Scientist: One exposed tryptophan stands out on this target, the Peptidase M15A C-terminal domain-containing protein. It sits on a strand near the chain's end, beside a helix rich in methionine and other nonpolar residues. The binder is a small helical protein.

Target sequence: MTVSTENFNVESDPKLACTCGKVLCDKRAVKQFFLDMLQLVRIDYGLPMIITSGGRCPYHKDELHRSEPADHQKQLGVDVKITGLVMAMKLMAIGAKYGFNAFGINLKAGFIHMGYRPEIGNKIAAWVY

Starting design: QPEPLFAVGGDKEEFKRKLEKALKAKKKKLSPEQREIVEAFAKKDRVEFENREEVARFNEAMLILLQ

Predicted starting complex, target first:
């Protein structure tokens, strides 16, 4: 499965796909249109964005507690490395501009989750882990 | 070195305490709407926005507090 844009592809950003290593892992990557949205964020942001997680199979250790698929399993979520809250705020504002509507900030682990949830319409969720 | 209040590595409780301190020090620089949104976020560690304009106002407020 191959997804790519000018600044993102599975070869340069292997964590766009599931890398959990489980036997039954389907190695799902984010959907192409979702990556197109992320590419628009990358252009506007103007600086490198390091992907620390993307698609996740159902057997991924961080998905085992779920009763139904969430953003990563739906291939509509990425985690992007951040240096601090200033970077997170900038990515949230730019992400919302281009259609992202779920943002989770993890300052301890150093990432922002950026998700797309079409079912909530124009609303936007933000949280801290 | 990143701004010490909000660098990577702090936990959620440290984040909430630091955010409340910044809000107390700089609250008058925010609009009433911005204060309400940030106060809710500091207390509940989550916010739901009705639209991207609210996100923009929230992010503007947060960046003011981070200065």
């Amino acid at each position: 499965m191959t997804v790519s844009t000018e600044n993102f592809n599975v070869e340069s950003d292997p964590k766009l796909a599931c890398t959990c290593g489980k036997v039954l892992c389907d190695k799902r990557a984010v959907k192409q249109f979702f990556l197109d949205m992320l590419q628009l964020v990358r252009i506007d942001y103007g600086l490198p964005m390091i992907i620390t997680s993307g698609g996740r199979c159902p057997y991924h250790k961080d998905e085992l507690h779920r009763s139904e698929p969430a953003d990563h399993q739906k291939q509509l979520g990425v985690d992007v490395k951040i240096t601090g809250l200033v970077m997170a705020m900038k990515l949230m504002a730019i992400g919302a501009k281009y259609g992202f509507n779920a943002f989770g900030i993890n300052l301890k682990a150093g990432f922002i989750h950026m998700g797309y949830r079409p079912e909530i319409g124009n609303k936007i969720a933000a949280w801290v882990y | 070195q990143p701004e010490p209040l909000f660098a990577v590595g702090g936990d959620k409780e440290e984040f909430k305490r630091k955010l409340e301190k910044a809000l107390k020090a700089k609250k008058k620089k925010l609009s009433p709407e911005q204060r309400e949104i940030v106060e809710a976020f500091a207390k509940k560690d989550r916010v739901e926005f009705e639209n991207r304009e609210e996100v923009a106002r929230f992010n503007e407020a947060m960046l003011i507090l981070l200065q």

Scientist: How does the starting design meet that tryptophan, Trp127?

Colleague: Binder Phe41 and Arg46 pack on it. Around it, the binder's backbone at Asp45, Val47 and Phe49 hydrogen-bonds to the target strand, while its third helix lies on target Leu85, Val86, Met89, Met92 and Ala93. The poses and the binding effects are all computed; however plausible, none has been measured.

Scientist: The first variant is Phe41 to Asp. Phe41 is on the binder's second helix, against target Trp127 and Val128. What happens?

Colleague: Predicted affinity decreases sharply. The model no longer places the binder on the site with confidence, so there are no new contacts to compare. A likely reason is that a small, charged side chain is a poor replacement for an aromatic ring beside tryptophan and valine. The starting design remains the current lead.

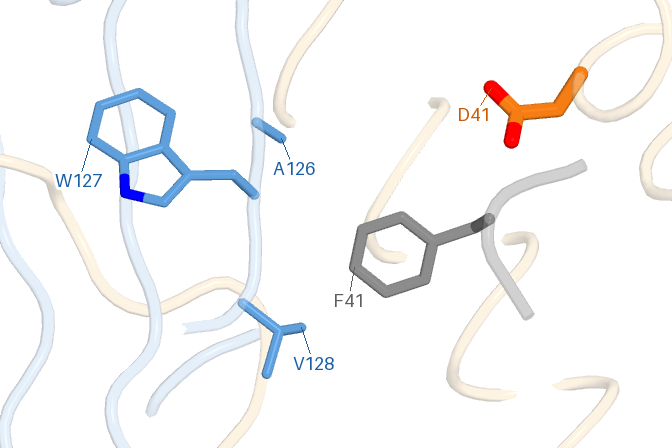
Close-up of Phe41 to Asp, the variant laid onto the earlier design's pose, with the old side chain gray, the new one orange and target residues Ala126, Trp127 and Val128 blue. Each close-up shows one of several predicted models, with close polar atoms joined by dashes; only those that persist from model to model count as bonds in the text.

Scientist: Next is Phe15 to His. Phe15, on the first helix, packs on target Leu85, Leu107 and Val128. Does histidine serve there?

Colleague: This substitution is predicted to impair binding. His15 keeps only Leu107, and nearby Lys12 loses its packing on target Val128 and Tyr129. Histidine is aromatic too, but more polar, which probably suits this nonpolar pocket less well. The lead is unchanged.

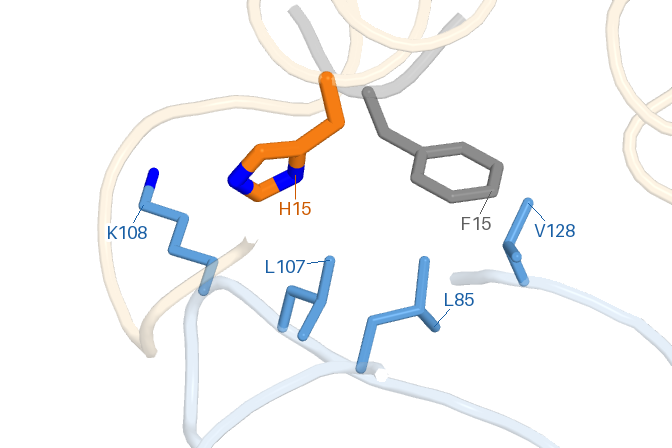
Close-up of Phe15 to His, with target residues Leu85, Leu107, Lys108 and Val128.

Scientist: Now Leu66 to Ile, near the end of the third helix, where the leucine packs on target Leu85 and Val86.

Colleague: Computed binding goes up, and this variant becomes the current lead. Ile66 touches the same two residues. The two side chains are equally nonpolar and differ only in where they branch, so shape may matter, but the contacts don't explain the gain.

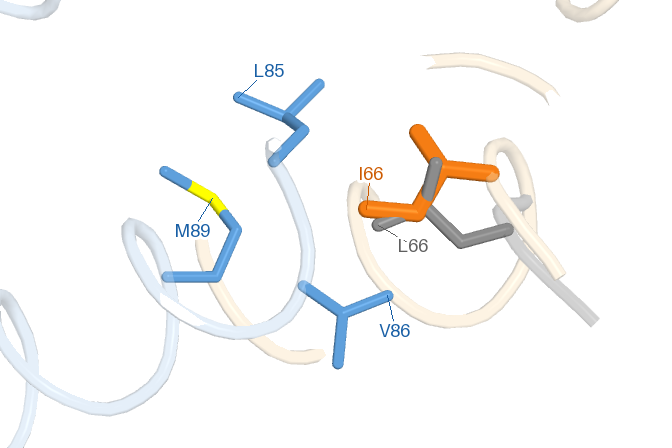
Close-up of Leu66 to Ile, with target residues Leu85, Val86 and Met89.

Scientist: The next variant carries three substitutions: Gly9 to Phe, Gly10 to Glu and Phe15 to Val. The glycines sit in a loop whose backbone hydrogen-bonds to target Leu107 and Lys108. How does the set fare?

Colleague: It is predicted to destabilize the complex severely. Both loop backbone bonds survive, but Val15 keeps only Leu107, losing target Leu85 and Val128, and binder Val8 loses Ile82. Valine is smaller than phenylalanine and may fill the pocket poorly. Still, the three changes came together, so the blame can't be assigned. Ile66 alone is carried forward.

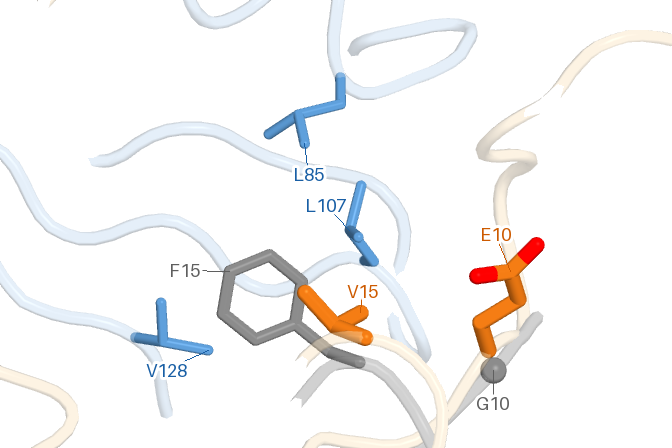
Close-up of Phe15 to Val and Gly10 to Glu, with target residues Leu85, Leu107 and Val128.

Scientist: Lys12 to Leu, then. Lys12 is on the first helix, packing on target Val128 and Tyr129. Would a nonpolar side chain do better?

Colleague: No, it is expected to reduce affinity. Leu12 still packs on both residues, though binder Phe41 loses its contact with target Trp127. Leucine gives up lysine's charge and polarity, which may count here, but the direct contacts alone don't account for the drop. Lys12 stays.

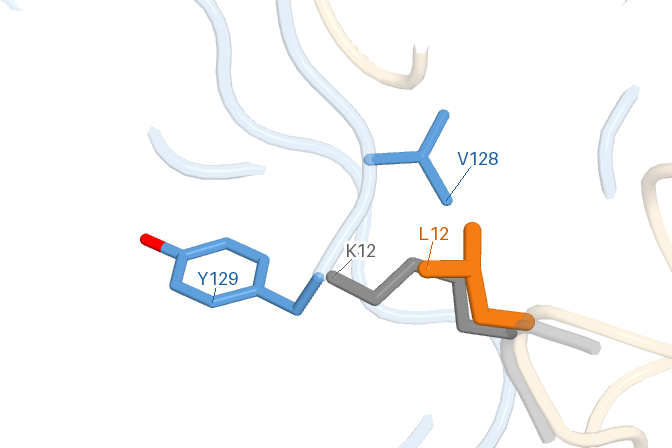
Close-up of Lys12 to Leu, with target residues Val128 and Tyr129.

Scientist: What about Asn59 to Val? In the middle of the third helix, the asparagine packs on target Met89 and Ala93.

Colleague: Predicted affinity increases, and Val59 joins Ile66 in the current lead. The starting pose also shows the Asn59 side chain hydrogen-bonding to the backbone of Met89, but that bond is already absent from the lead being changed here. Val59 packs on the same two residues, and a nonpolar side chain plausibly suits them better. Elsewhere, binder Phe41 gains contact with target Ala126, and Glu48 forms a salt bridge with Lys123.

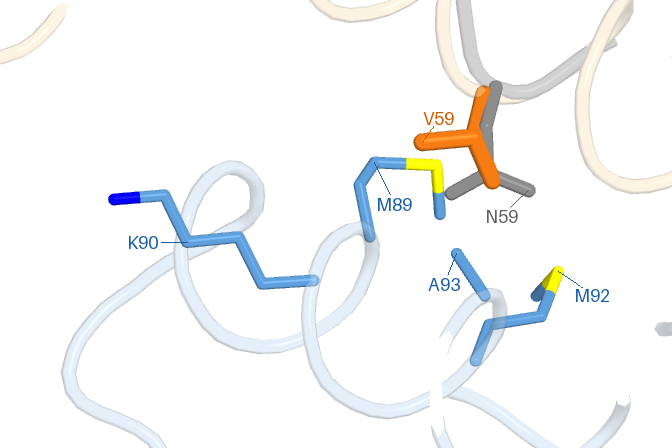
Close-up of Asn59 to Val, with target residues Met89, Lys90, Met92 and Ala93.

Scientist: Arg52 to Ala is next. This third-helix arginine packs on target Ala96, and its side chain hydrogen-bonds to the backbone of Lys97.

Colleague: Computed binding is essentially unchanged. Ala52 still packs on Ala96 but can't make the hydrogen bond, and the Glu48 salt bridge with target Lys123 disappears too. Evidently the model puts little net value on these polar contacts, perhaps because freeing charged groups from water has its own cost. The lead keeps Arg52.

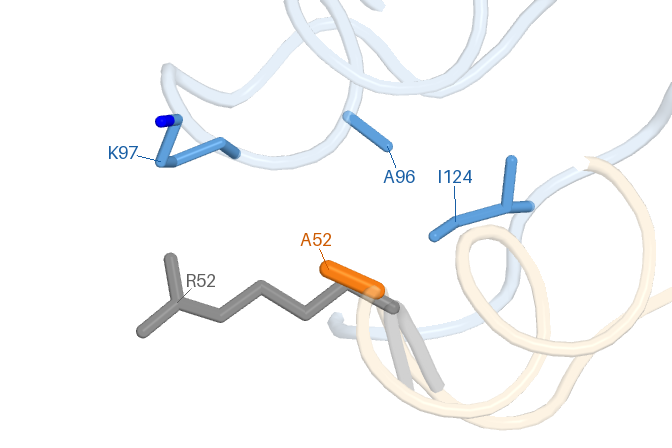
Close-up of Arg52 to Ala, with target residues Ala96, Lys97 and Ile124.

Scientist: Another triple: Phe6 to Trp, Arg52 to Lys and Leu63 to Gln. Phe6 is a loop residue on target Leu85, and Leu63 is a third-helix residue on Val86 and Met89.

Colleague: Together they are predicted to impair binding. Trp6 keeps both the packing and the backbone hydrogen bond with Leu85. Lys52 keeps Ala96 but loses the bond to Lys97's backbone, while Gln63 has no lasting contact with the target. Polar glutamine in a nonpolar patch is a plausible culprit, though no variant isolates it. The lead stands.

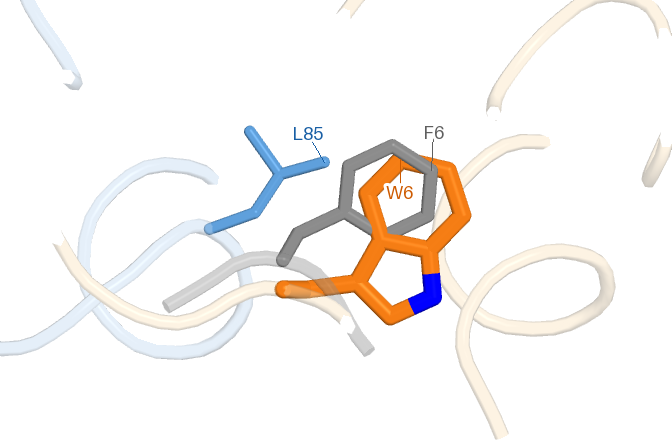
Close-up of Phe6 to Trp, with target residue Leu85.

Scientist: Back to position 15, with Phe15 to Met. Can a flexible, unbranched side chain stand in for the ring?

Colleague: It can, by this prediction: affinity barely moves. Met15 holds all three of the phenylalanine's contacts, target Leu85, Leu107 and Val128. Binder Phe41 loses Ala126 and Trp127, while Met62 gains Leu85. Methionine is large and nonpolar, which may be enough here. With no clear gain, Phe15 remains in the lead.

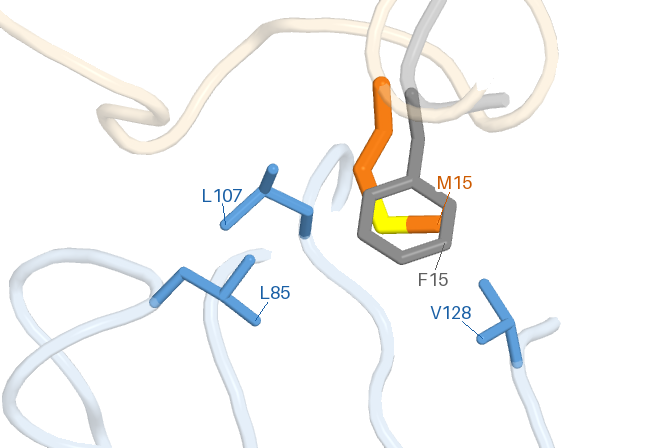
Close-up of Phe15 to Met, with target residues Leu85, Leu107 and Val128.

Scientist: And Met62 to Leu, on the third helix against target Met89?

Colleague: Computed binding goes down. Leu62 still packs on Met89, but neighboring binder residue Phe58 loses its own contact there. Leucine is shorter and less flexible than methionine, so it may fill the space between the helices less well. Met62 is retained.

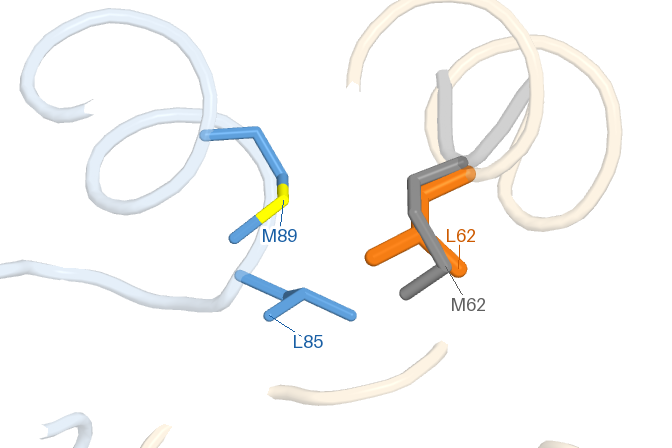
Close-up of Met62 to Leu, with target residues Leu85 and Met89.

Scientist: The next variant combines Val8 to Ser, Lys12 to Leu and Leu63 to Ile. Val8 is a loop residue packed on target Ile82, Thr83 and Gly110.

Colleague: The combination is expected to reduce affinity. Ser8 trades that packing for a backbone hydrogen bond with Thr83, Leu12 loses Tyr129, and Ile63 keeps Val86 and Met89. Binder Phe41 also loses target Ala126 and Trp127. Leu12 was unfavorable by itself in an earlier lead, so it may contribute here, but the shares of the other two are unknown. The lead doesn't change.

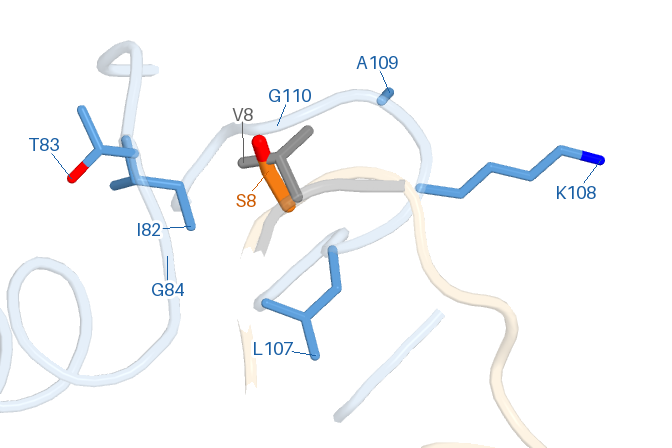
Close-up of Val8 to Ser, with target residues Ile82, Thr83, Gly84, Leu107, Lys108, Ala109 and Gly110.

Scientist: Then Asp11 to Ser, Asp45 to Gly and Leu65 to Val, all at once. Only Asp45 meets the target, through a backbone hydrogen bond with Val128.

Colleague: The set is predicted to improve binding, and all three substitutions enter the current lead alongside Val59 and Ile66. Gly45 keeps the backbone bond, and positions 11 and 65 still have no steady target contact. Elsewhere, the side chains of Glu3 and Lys12 gain hydrogen bonds to the target backbone at Met87 and Val128, while Gly10 loses its backbone bond with Lys108. Two aspartates' negative charges are gone, which may help, but nothing shows which change matters.

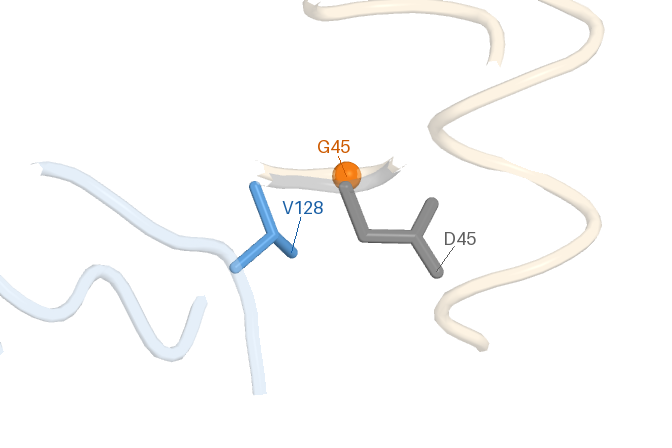
Close-up of Asp45 to Gly, with target residue Val128.

Scientist: Position 15 again, in this new lead: Phe15 to Leu.

Colleague: No meaningful change is predicted. Leu15 keeps target Leu107 and Val128 but gives up Leu85. Like methionine, leucine is nonpolar and fairly bulky, which seems sufficient. Phe15 stays.

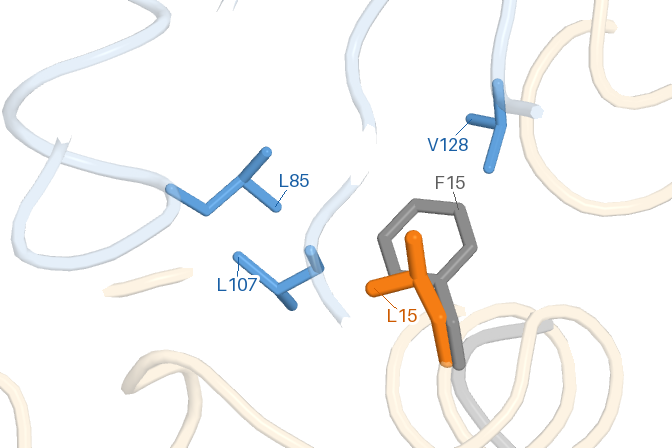
Close-up of Phe15 to Leu, with target residues Leu85, Leu107 and Val128.

Scientist: Lys12 to Thr? In this lead, the lysine packs on target Val128 and Tyr129, and its side chain hydrogen-bonds to Val128's backbone.

Colleague: Predicted affinity holds about level. The shorter Thr12 loses the packing but hydrogen-bonds through its side chain to the backbone of Tyr129. Keeping a polar group may offset the lost reach. Glu3 also drops several contacts around target Gly84 to Val86, at no evident cost. Lys12 is kept.

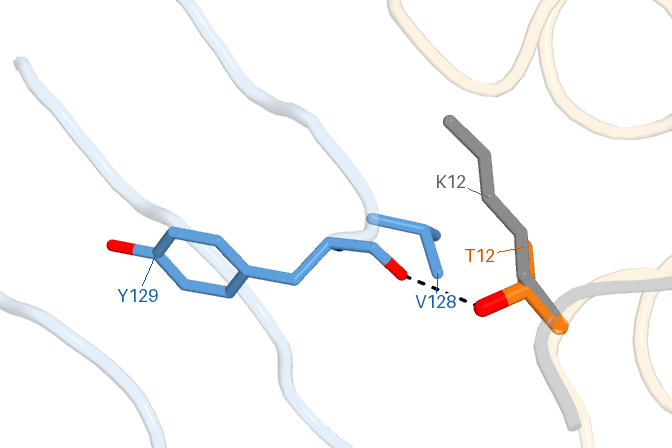
Close-up of Lys12 to Thr, with target residues Val128 and Tyr129.

Scientist: Now three together: Phe6 to Tyr, Gly10 to Lys and Arg46 to Pro. Arg46 lies on the binder's strand and packs on target Trp127.

Colleague: This variant is predicted to destabilize the complex badly. Tyr6 keeps its packing and backbone bond with Leu85, and Lys10 makes only marginal contact near target Leu107 and Lys108. Pro46 all but loses Trp127. Proline is rigid and generally fits poorly within strands, so it is a reasonable suspect, but the substitutions aren't separated. A regained Glu48 salt bridge with target Lys123 doesn't rescue the design. None of the three is carried forward.

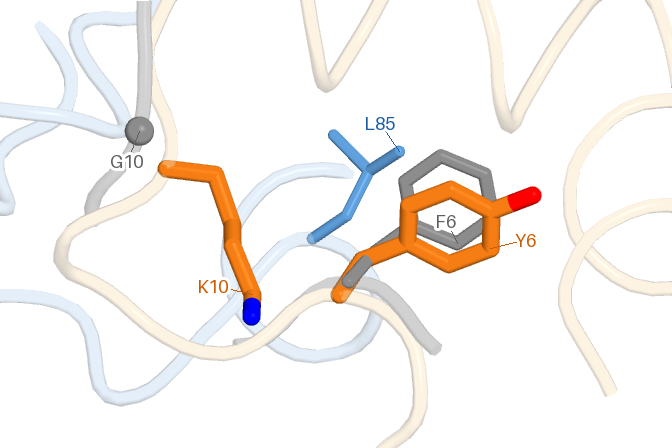
Close-up of Phe6 to Tyr and Gly10 to Lys, with target residue Leu85.

Scientist: Val55 to Asn puts a polar group on the third helix, where the valine packs on target Met92, Ala96 and Ile124. Is that tolerated?

Colleague: It appears so, with computed binding much the same. Asn55 keeps Met92 and Ile124 but loses Ala96, while binder Val59 picks up Met92. Asparagine is close to valine in size, which may soften the change in polarity. The lead retains Val55.

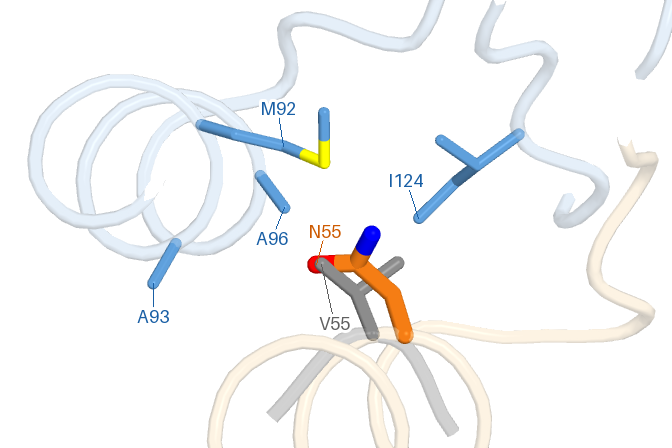
Close-up of Val55 to Asn, with target residues Met92, Ala93, Ala96 and Ile124.

Scientist: Glu50 to Asp keeps the charge and shortens the side chain. The glutamate sits in a loop, only grazing target Asn122 and Lys123.

Colleague: Predicted affinity stays flat, even though Asp50 forms a salt bridge with Lys123. The attraction is sensible chemistry, but a surface salt bridge often gains little overall because both charges give up water. Glu50 remains.

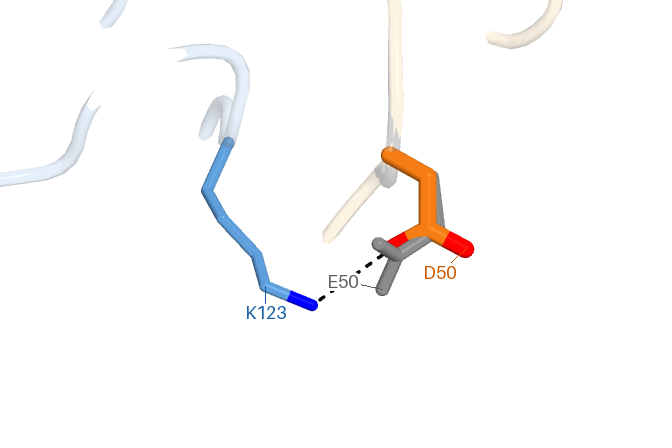
Close-up of Glu50 to Asp, with target residue Lys123.

Scientist: And Glu48 to His, on the binder's strand, lightly touching target Ile124 and Ala125?

Colleague: Binding is predicted to be practically unaffected. His48 makes the same light contacts, and the lead has no Glu48 salt bridge to lose, which probably explains the indifference. Glu48 stays.

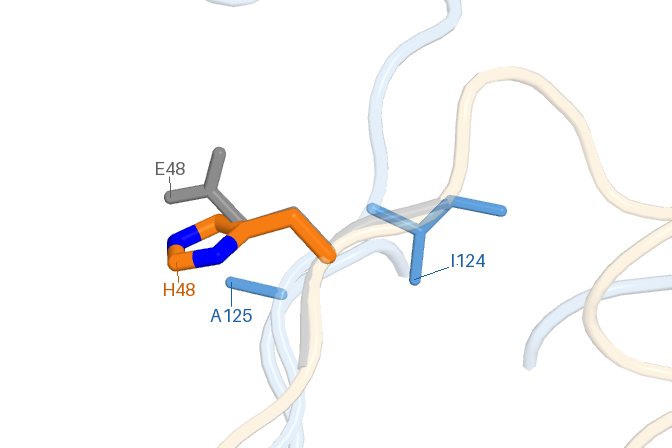
Close-up of Glu48 to His, with target residues Ile124 and Ala125.

Scientist: Which design is best overall, then?

Colleague: The lead with Ser11, Gly45, Val59, Val65 and Ile66. Its predicted affinity is far above the starting design's.

Final design: QPEPLFAVGGSKEEFKRKLEKALKAKKKKLSPEQREIVEAFAKKGRVEFENREEVARFVEAMLIVIQ

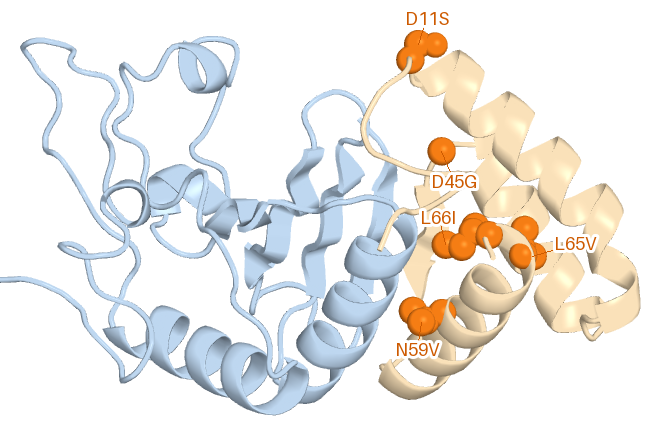
The whole final complex, with the target pale blue, the binder pale orange and the side chains that differ from the start shown as orange spheres.

Scientist: So what does this target want from a binder?

Colleague: The predictions favor a nonpolar third helix against target Leu85, Val86, Met89, Met92 and Ala93. Valine at 59 and isoleucine at 66 each help on their own, and methionine at 62 is preferred to leucine. Position 55 is more forgiving, since asparagine does about as well as valine. Leu63 makes sense in the same patch, but its replacements were only tried in company.

Scientist: And around Trp127?

Colleague: Keep an aromatic at 41 and avoid aspartate there. Let the binder's backbone at 45, 47 and 49 pair with the target strand; glycine at 45 is compatible with that, though its own effect is unproven. Proline at 46 is best treated with suspicion. Position 15 wants a bulky nonpolar side chain: phenylalanine, methionine and leucine look equivalent, histidine is worse, and valine is doubtful. At 12, choose lysine or threonine over leucine.

Scientist: What about charged contacts at the edges?

Colleague: Don't lean on them. Losing Arg52's hydrogen bond or gaining a salt bridge to target Lys123 through Asp50 hardly shifts the prediction. The modelled gains isolated so far come from better nonpolar side chains on the third helix, so that is where the predictions favor spending effort.